Engineer: The target is a UBA domain-containing protein from Pentapetalae: MSRQTSPGSSGDPIADKYITSGLNRDAVPLAVANFGDNPTKVREFADHYTRLRDMGFSSNAVGEALLMFDNDTEKALAYLLNNSS

The starting antibody Fv is: VH: EVQLQESGPSLVKPSQTLSLTCSVTGDSVTSNFWSWIRKFPGNKLEYMGYINIKGDASYHPSLKSRISITRDTSKNQHYLQLSSVTTEDTATYYCANLRYFYWGEGTLVTVSA VL: DIVLTQSPATLSVTPGDSVSLSCRASQSVSKFLHWYQQKSHESPRLLIKYTSTLLSGIPSRFSGSGSGTDFTLSINSVETEDFGMYFCQQDMRIISTFGGGTKLEIK

Here is the predicted structure of the unmutated complex.
């Protein structure tokens, strides 16, 4: 389940790089898994993810919607609003 | 279609609490996030804060000590409270839904002794 | 805070002129830049969302372009109904900021 909680400990060094740079800790692993070590795509995904999370949608729903619509925040939001109730 | 209407007193004395209501029609207050924005004399706009679909509010840091945004799901309304007002809080206050990019009509609140 | 600087502050034109309004961000806002029109005694009206997406019902003479830090609202052949205030807004986060506005007025 939980593997590691130590600061700077091993895990995914690519994800740790982006998290250390200030990107959303919950978004980065998902972004790296789907886009690899691509700074532009990882940052865009993390920003879109955080924005939708701030609106109140769950972590799983946001991640799923953004991946379903290729990181298109407008389509992801429309989907989330239609399926959040 | 969503419609937003602000209501509340147009005159508030310094040091009092400014209280405004936004009435929402055409959507549920729990189905979206809802914003408060104000326009000062001289046309400067300031985003004050919002309440999200879970009912959690977030505020501009400059207002955090004196602002409260809440909602009442049974009345389909959300509210702005701004405490300890001064004449610098004189502005037109708007509620807005920025998913639809709709703004209410706005209500001018003057803070004057 | 991300500062949005709009220029010029006032733009005086004759109907039929084509104009460009500038909005410059102090740091990148990606595509999260929106343009509003506000006429006297009215609420802001959204013209363009996400840099370049023209809203339904907005005349095609309006267009938006740019990315990152430099954004432009263009009006081809200004009509008398276009005079008023224009604001840009960035919402990279939901708590956002606005530009100071450009007043488009008749020469």
């Amino acid at each position: 389940m939980s593997r590691q909680t130590s600061p700077g400990s091993s895990g995914d060094p690519i994800a740790d790089k982006y998290i250390t740079s200030g990107l959303n800790r919950d978004a980065v692993p998902l972004a790296v898994a789907n886009f690899g070590d691509n700074p532009t795509k990882v940052r865009e995904f993390a920003d879109h993810y955080t924005r939708l999370r701030d609106m109140g949608f769950s972590s799983n729903a946001v991640g799923e919607a953004l991946l379903m619509f290729d990181n298109d925040t407008e389509k992801a939001l429309a989907y989330l609003l239609n399926n959040s109730s | 279609e969503v419609q937003l209407q602000e209501s509340g007193p147009s005159l508030v004395k310094p040091s009092q609490t400014l209280s405004l209501t936004c009435s929402v029609t055409g959507d549920s207050v729990t189905s979206n996030f809802w914003s408060w924005i104000r326009k000062f004399p001289g046309n400067k706009l300031e985003y004050m804060g919002y309440i999200n679909i879970k009912g959690d509010a977030s505020y501009h840091p400059s207002l955090k000590s004196r602002i409260s945004i809440t909602r009442d799901t049974s009345k389909n309304q959300h509210y702005l409270q701004l405490s300890s007002v001064t004449t610098e809080d004189t502005a037109t206050y708007y509620c807005a839904n920025l998913r639809y990019f709709y703004w209410g009509e706005g209500t001018l609140v003057t803070v004057s002794a | 805070d991300i500062v949005l600087t709009q220029s010029p502050a006032t733009l005086s034109v004759t109907p039929g002129d084509s104009v460009s309004l500038s909005c410059r961000a102090s740091q990148s806002v990606s595509k999260f830049l929106h343009w509003y029109q506000q006429k006297s005694h009215e609420s802001p009206r959204l013209l363009i969302k996400y840099t370049s997406t023209l809203l339904s019902g907005i005349p095609s003479r309006f267009s938006g372009s740019g990315s990152g830090t430099d954004f432009t609202l263009s009006i081809n052949s200004v009509e008398t109904e276009d005079f008023g205030m224009y604001f840009c807004q960035q919402d990279m986060r939901i708590i956002s900021t606005f530009g100071g506005g450009t007043k488009l007025e008749i020469k």

Where do they meet?

Analyst: On a mostly helical surface, where hydrophobic M55, F57, L77 and L81 lie alongside charged D47, R51, D54 and E74. Binder residues carry HC (heavy chain) or LC (light chain) and are numbered sequentially along each chain; unprefixed residues are the target's. All structures and binding outcomes here are computed, not measured.

Engineer: What do LC F32K, LC Y50K and LC R93Q do in the first trial?

Analyst: They are predicted to impair binding. Originally, LC F32 rests against H48, R51 and T73, LC Y50 meets E74, and LC R93 grazes T50 and D54. The variant cannot be placed reliably, perhaps because two rings are lost. The start remains the template, our running best.

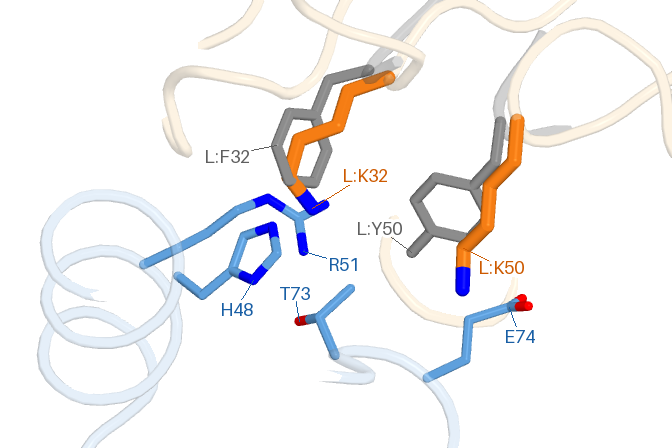
LC F32K and LC Y50K overlaid on the template pose near H48, R51, T73 and E74, with old side chains gray, new ones orange and target residues blue. In every panel, a dashed line is a polar contact in that particular model; the description keeps to bonds found in a majority of the models.

Engineer: And LC F32W with LC I94F?

Analyst: The calculation disfavors them and finds no dependable pose. LC I94 lies against D54 and M55; larger side chains may crowd either site.

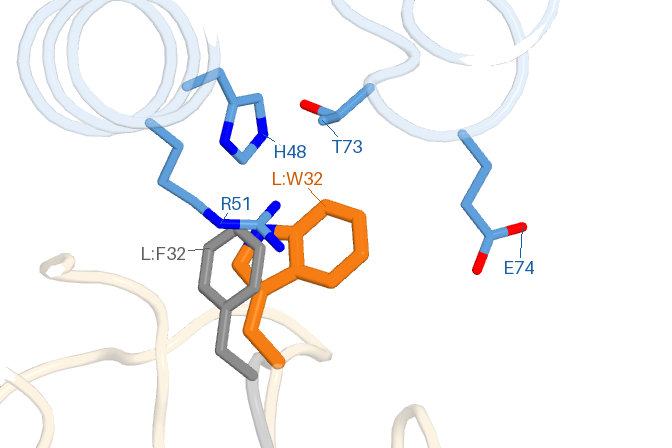
LC F32W beside H48, R51, T73 and E74.

Engineer: What about LC K49P and LC D91E?

Analyst: Binding is less likely, by the model, and the pose uncertain. Both positions form salt bridges in the template: framework LC K49 with E74, and LC D91 with R51. Proline removes one charge, while the longer glutamate may misplace the other.

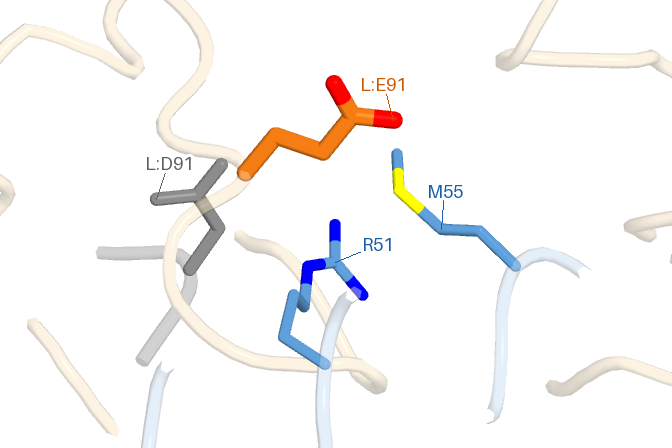
LC D91E near R51 and M55.

Engineer: How do HC I53N and LC M92F fare?

Analyst: They are strongly favored and give the new template. HC I53 had a backbone hydrogen bond with M55 and touched G56 and F57. In a shifted pose, HC N53 lies against L81 and hydrogen-bonds to its backbone. LC M92 contacted D47; the broader phenylalanine also covers T50 and R51.

HC F33 adds F57 and L81 to its M55 contact, while HC Y50 and HC N52 lose hydrogen bonds to D54's backbone. Better hydrophobic burial may outweigh those losses, though neither substitution can be credited alone.

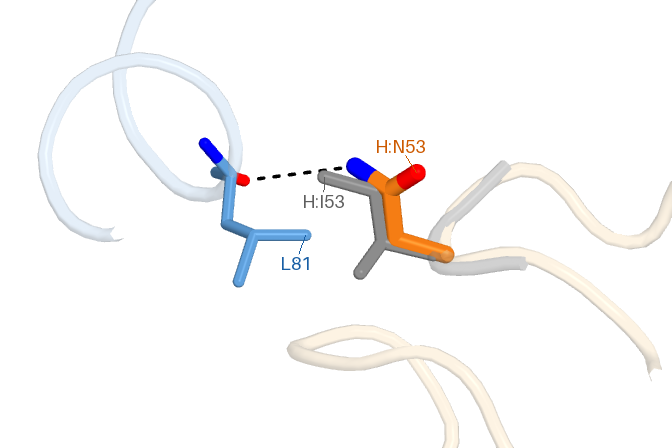
HC I53N beside L81, with the old binder overlaid on the new pose.

Engineer: From there, HC S58A, LC D91I and LC I94A?

Analyst: These are predicted to impair binding severely. HC position 58 has no steady contact either way, and LC A94 preserves the contacts with D54 and M55. LC I91 keeps its backbone hydrogen bond to R51 but cannot form the salt bridge. The pose shifts, separating LC Y50 from E74 and costing LC K31 its packing against H48.

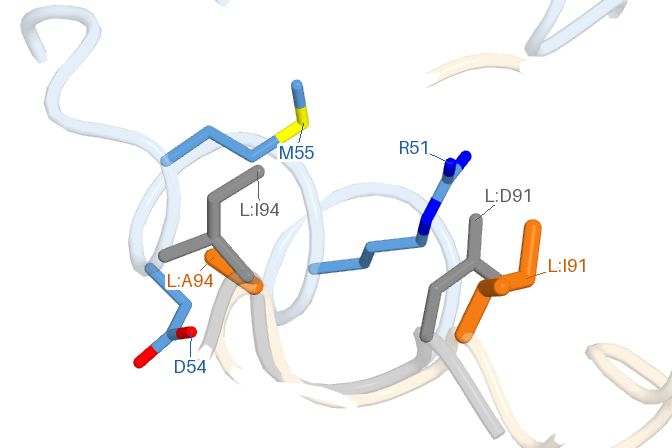
LC I94A and LC D91I with R51, D54 and M55.

Engineer: What of HC S31F, LC Y50W and LC R93S?

Analyst: The calculation strongly disfavors them, leaving the pose unresolved. HC S31 and LC R93 only skim the target, but LC Y50 hydrogen-bonds to E74, so losing its hydroxyl may matter.

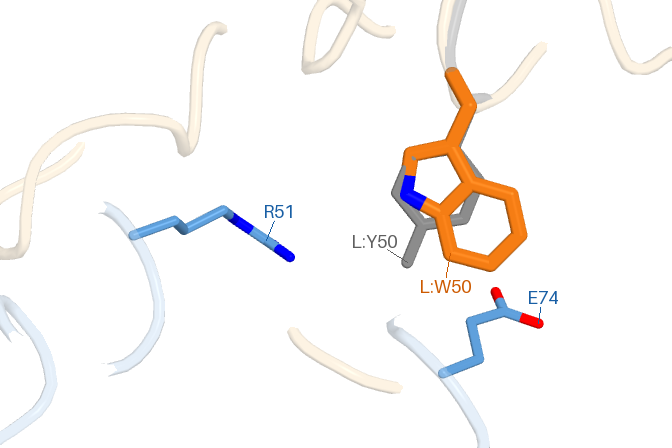
LC Y50W overlaid on the template pose near R51 and E74.

Engineer: Suppose HC S58A and LC I94A come with HC R99Q instead?

Analyst: That combination is predicted to improve binding and becomes the template. HC R99 contacted L77; glutamine reaches M55 too, and a neutral side chain may suit this hydrophobic patch better. HC A58 makes no steady contact, while LC A94 retains its packing and backbone hydrogen bond to D54. Both alanines also accompanied LC D91I, which suggests that substitution drove the earlier setback.

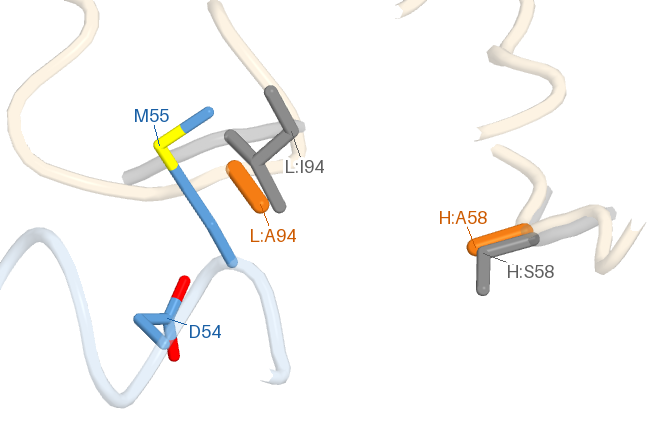
LC I94A and HC S58A, shown with D54 and M55.

Engineer: Next, HC S31G, HC Y50I and LC F32W?

Analyst: By the model, binding is much less likely, with no trustworthy pose. The HC positions had little or no contact. Tryptophan may again fit poorly against H48, R51 and T73, although it is not tested alone.

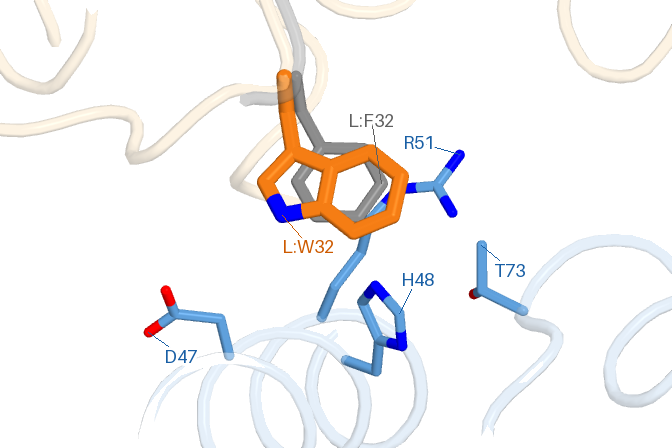
LC F32W overlaid on the template pose near D47, H48, R51 and T73.

Engineer: And HC K54I, LC Y50H and LC F92R?

Analyst: They are heavily disfavored. HC K54 rested on S84, which isoleucine only brushes. LC H50 still meets E74 but lacks the hydrogen bond. LC R92 hardly reaches the residues phenylalanine covered, possibly because R51 repels it. HC Q99 also loses M55.

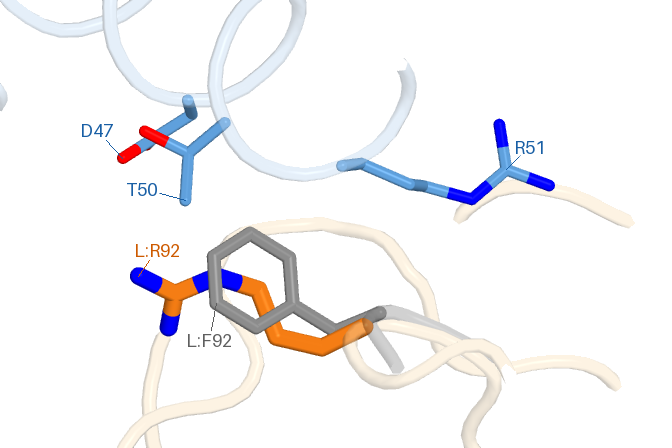
LC F92R beside D47, T50 and R51.

Engineer: What happens with HC F33N and HC Q99E?

Analyst: Predicted binding is greatly impaired, and no reliable pose emerges. Together these positions covered M55, F57, L77 and L81. Removing a ring and adding a charge probably both suit that surface poorly.

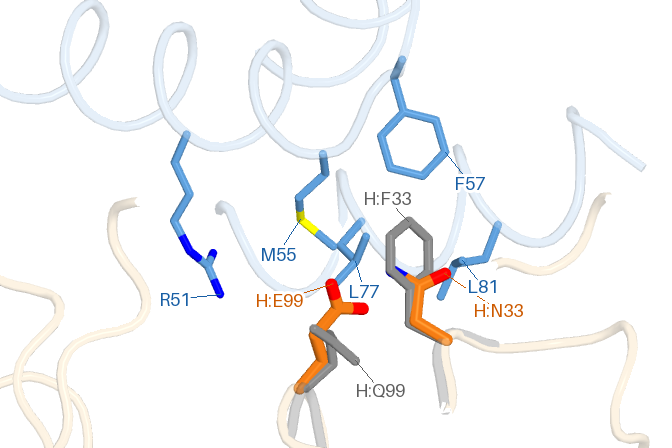
HC Q99E and HC F33N overlaid on the template pose near R51, M55, F57, L77 and L81.

Engineer: How about HC S31Q, HC N53S and LC R93F?

Analyst: The model makes binding far less likely and cannot settle the pose. Serine may be too short to reach L81's backbone as HC N53 does; the other two positions had only glancing contacts.

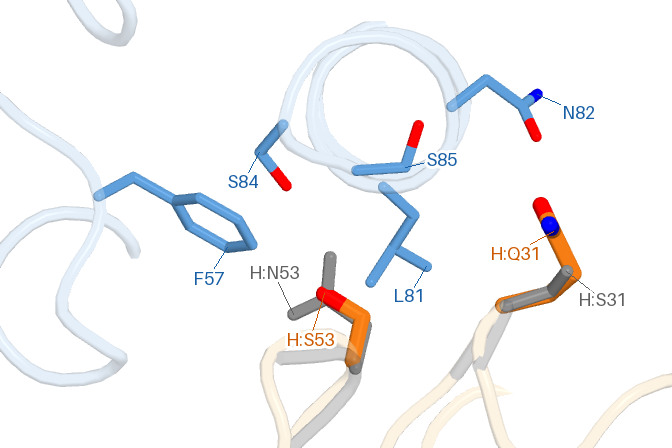
HC N53S and HC S31Q overlaid on the template pose near F57, L81, N82, S84 and S85.

Engineer: And HC Y100F with LC F92M?

Analyst: Predicted binding is essentially unchanged, so the template stays. HC Y100 grazed A78 and L81, whereas phenylalanine sits against both and L77. LC M92 keeps T50 and R51 but loses D47, and LC A94 loses its packing against D54. Gains and losses may cancel.

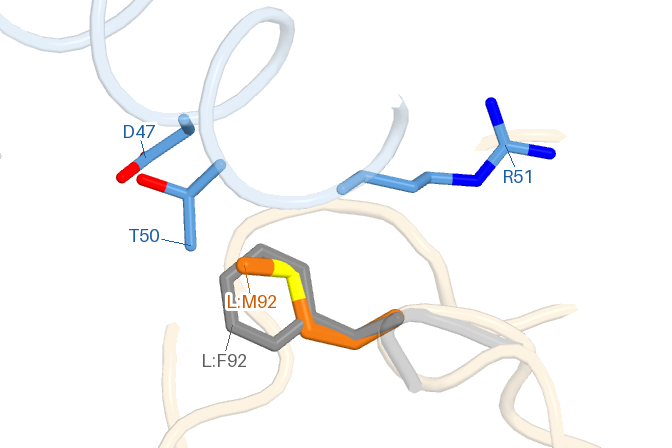
LC F92M beside D47, T50 and R51.

Engineer: What about HC N32R and HC F33K?

Analyst: The pair is strongly disfavored, without a credible pose. HC N32 only skimmed L81, so the likelier cost is replacing the HC F33 ring with a charge among hydrophobic residues.

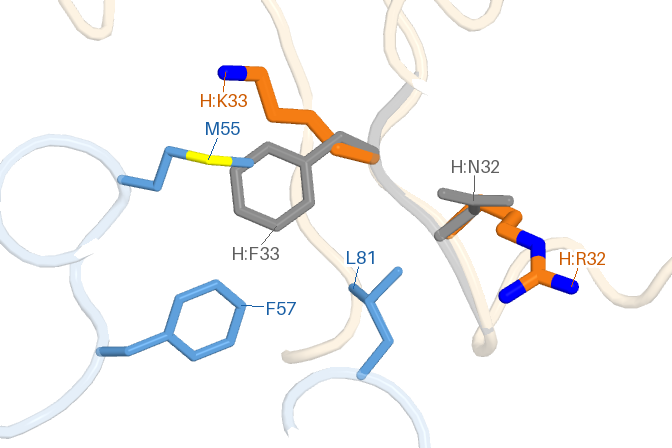
HC F33K and HC N32R overlaid on the template pose near M55, F57 and L81.

Engineer: And HC F33M with LC R93D?

Analyst: They are predicted to impair binding sharply, and placement is uncertain. Methionine is hydrophobic, so the ring's shape may matter too. Alternatively, LC D93 may repel D54, which the arginine lightly touched.

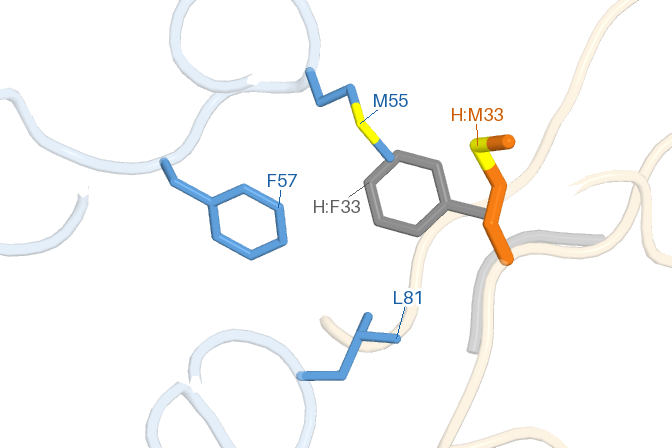
HC F33M overlaid on the template pose near M55, F57 and L81.

Engineer: What do HC F33E, HC Y100L and LC F32G give?

Analyst: A design much less likely to bind, by the model, with no dependable pose. HC Y100 was marginal, but glutamate brings charge to the hydrophobic patch and glycine removes the ring facing H48, R51 and T73. Either could be costly.

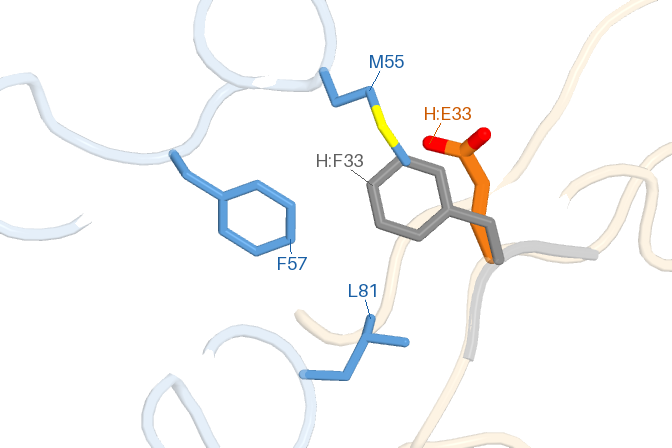
HC F33E overlaid on the template pose near M55, F57 and L81.

Engineer: Which design comes out best overall?

Analyst: The one carrying HC I53N, HC S58A, HC R99Q, LC M92F and LC I94A. It is strongly favored over the start, with a confidently predicted interface: VH: EVQLQESGPSLVKPSQTLSLTCSVTGDSVTSNFWSWIRKFPGNKLEYMGYINNKGDAAYHPSLKSRISITRDTSKNQHYLQLSSVTTEDTATYYCANLQYFYWGEGTLVTVSA VL: DIVLTQSPATLSVTPGDSVSLSCRASQSVSKFLHWYQQKSHESPRLLIKYTSTLLSGIPSRFSGSGSGTDFTLSINSVETEDFGMYFCQQDFRAISTFGGGTKLEIK

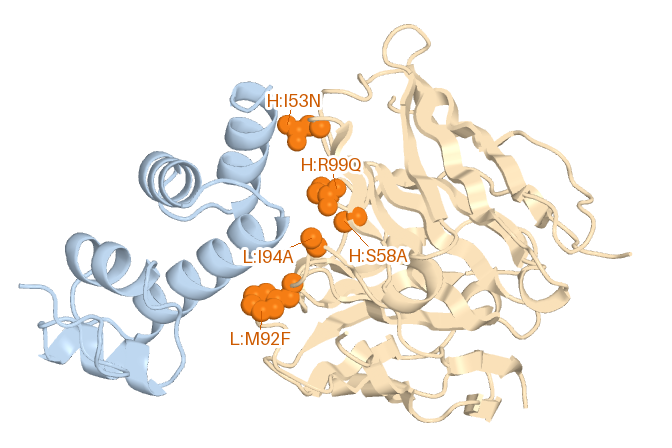
The final complex, with the target pale blue, the binder pale orange and side chains differing from the start as orange spheres.

Engineer: What does this target want from a binder?

Analyst: The predictions favor covering the hydrophobic patch with uncharged residues: aromatic HC F33 on M55, F57 and L81, HC Q99 on M55 and L77, and the HC N53 amide at L81's backbone. Around R51 they favor the LC F32 ring, acidic LC D91 and a hydrophobic residue at LC position 92. Alanine suffices at LC position 94.

The acidic residues have polar partners: LC K49 and LC Y50 for E74, LC K31 for E44, and LC S30 for D47, though the last two positions were never varied.

The predictions argue against replacing HC F33 or LC F32, disturbing the R51 or E74 pairings, and putting arginine at LC position 92. Every trial combines substitutions, so these individual preferences remain inferences.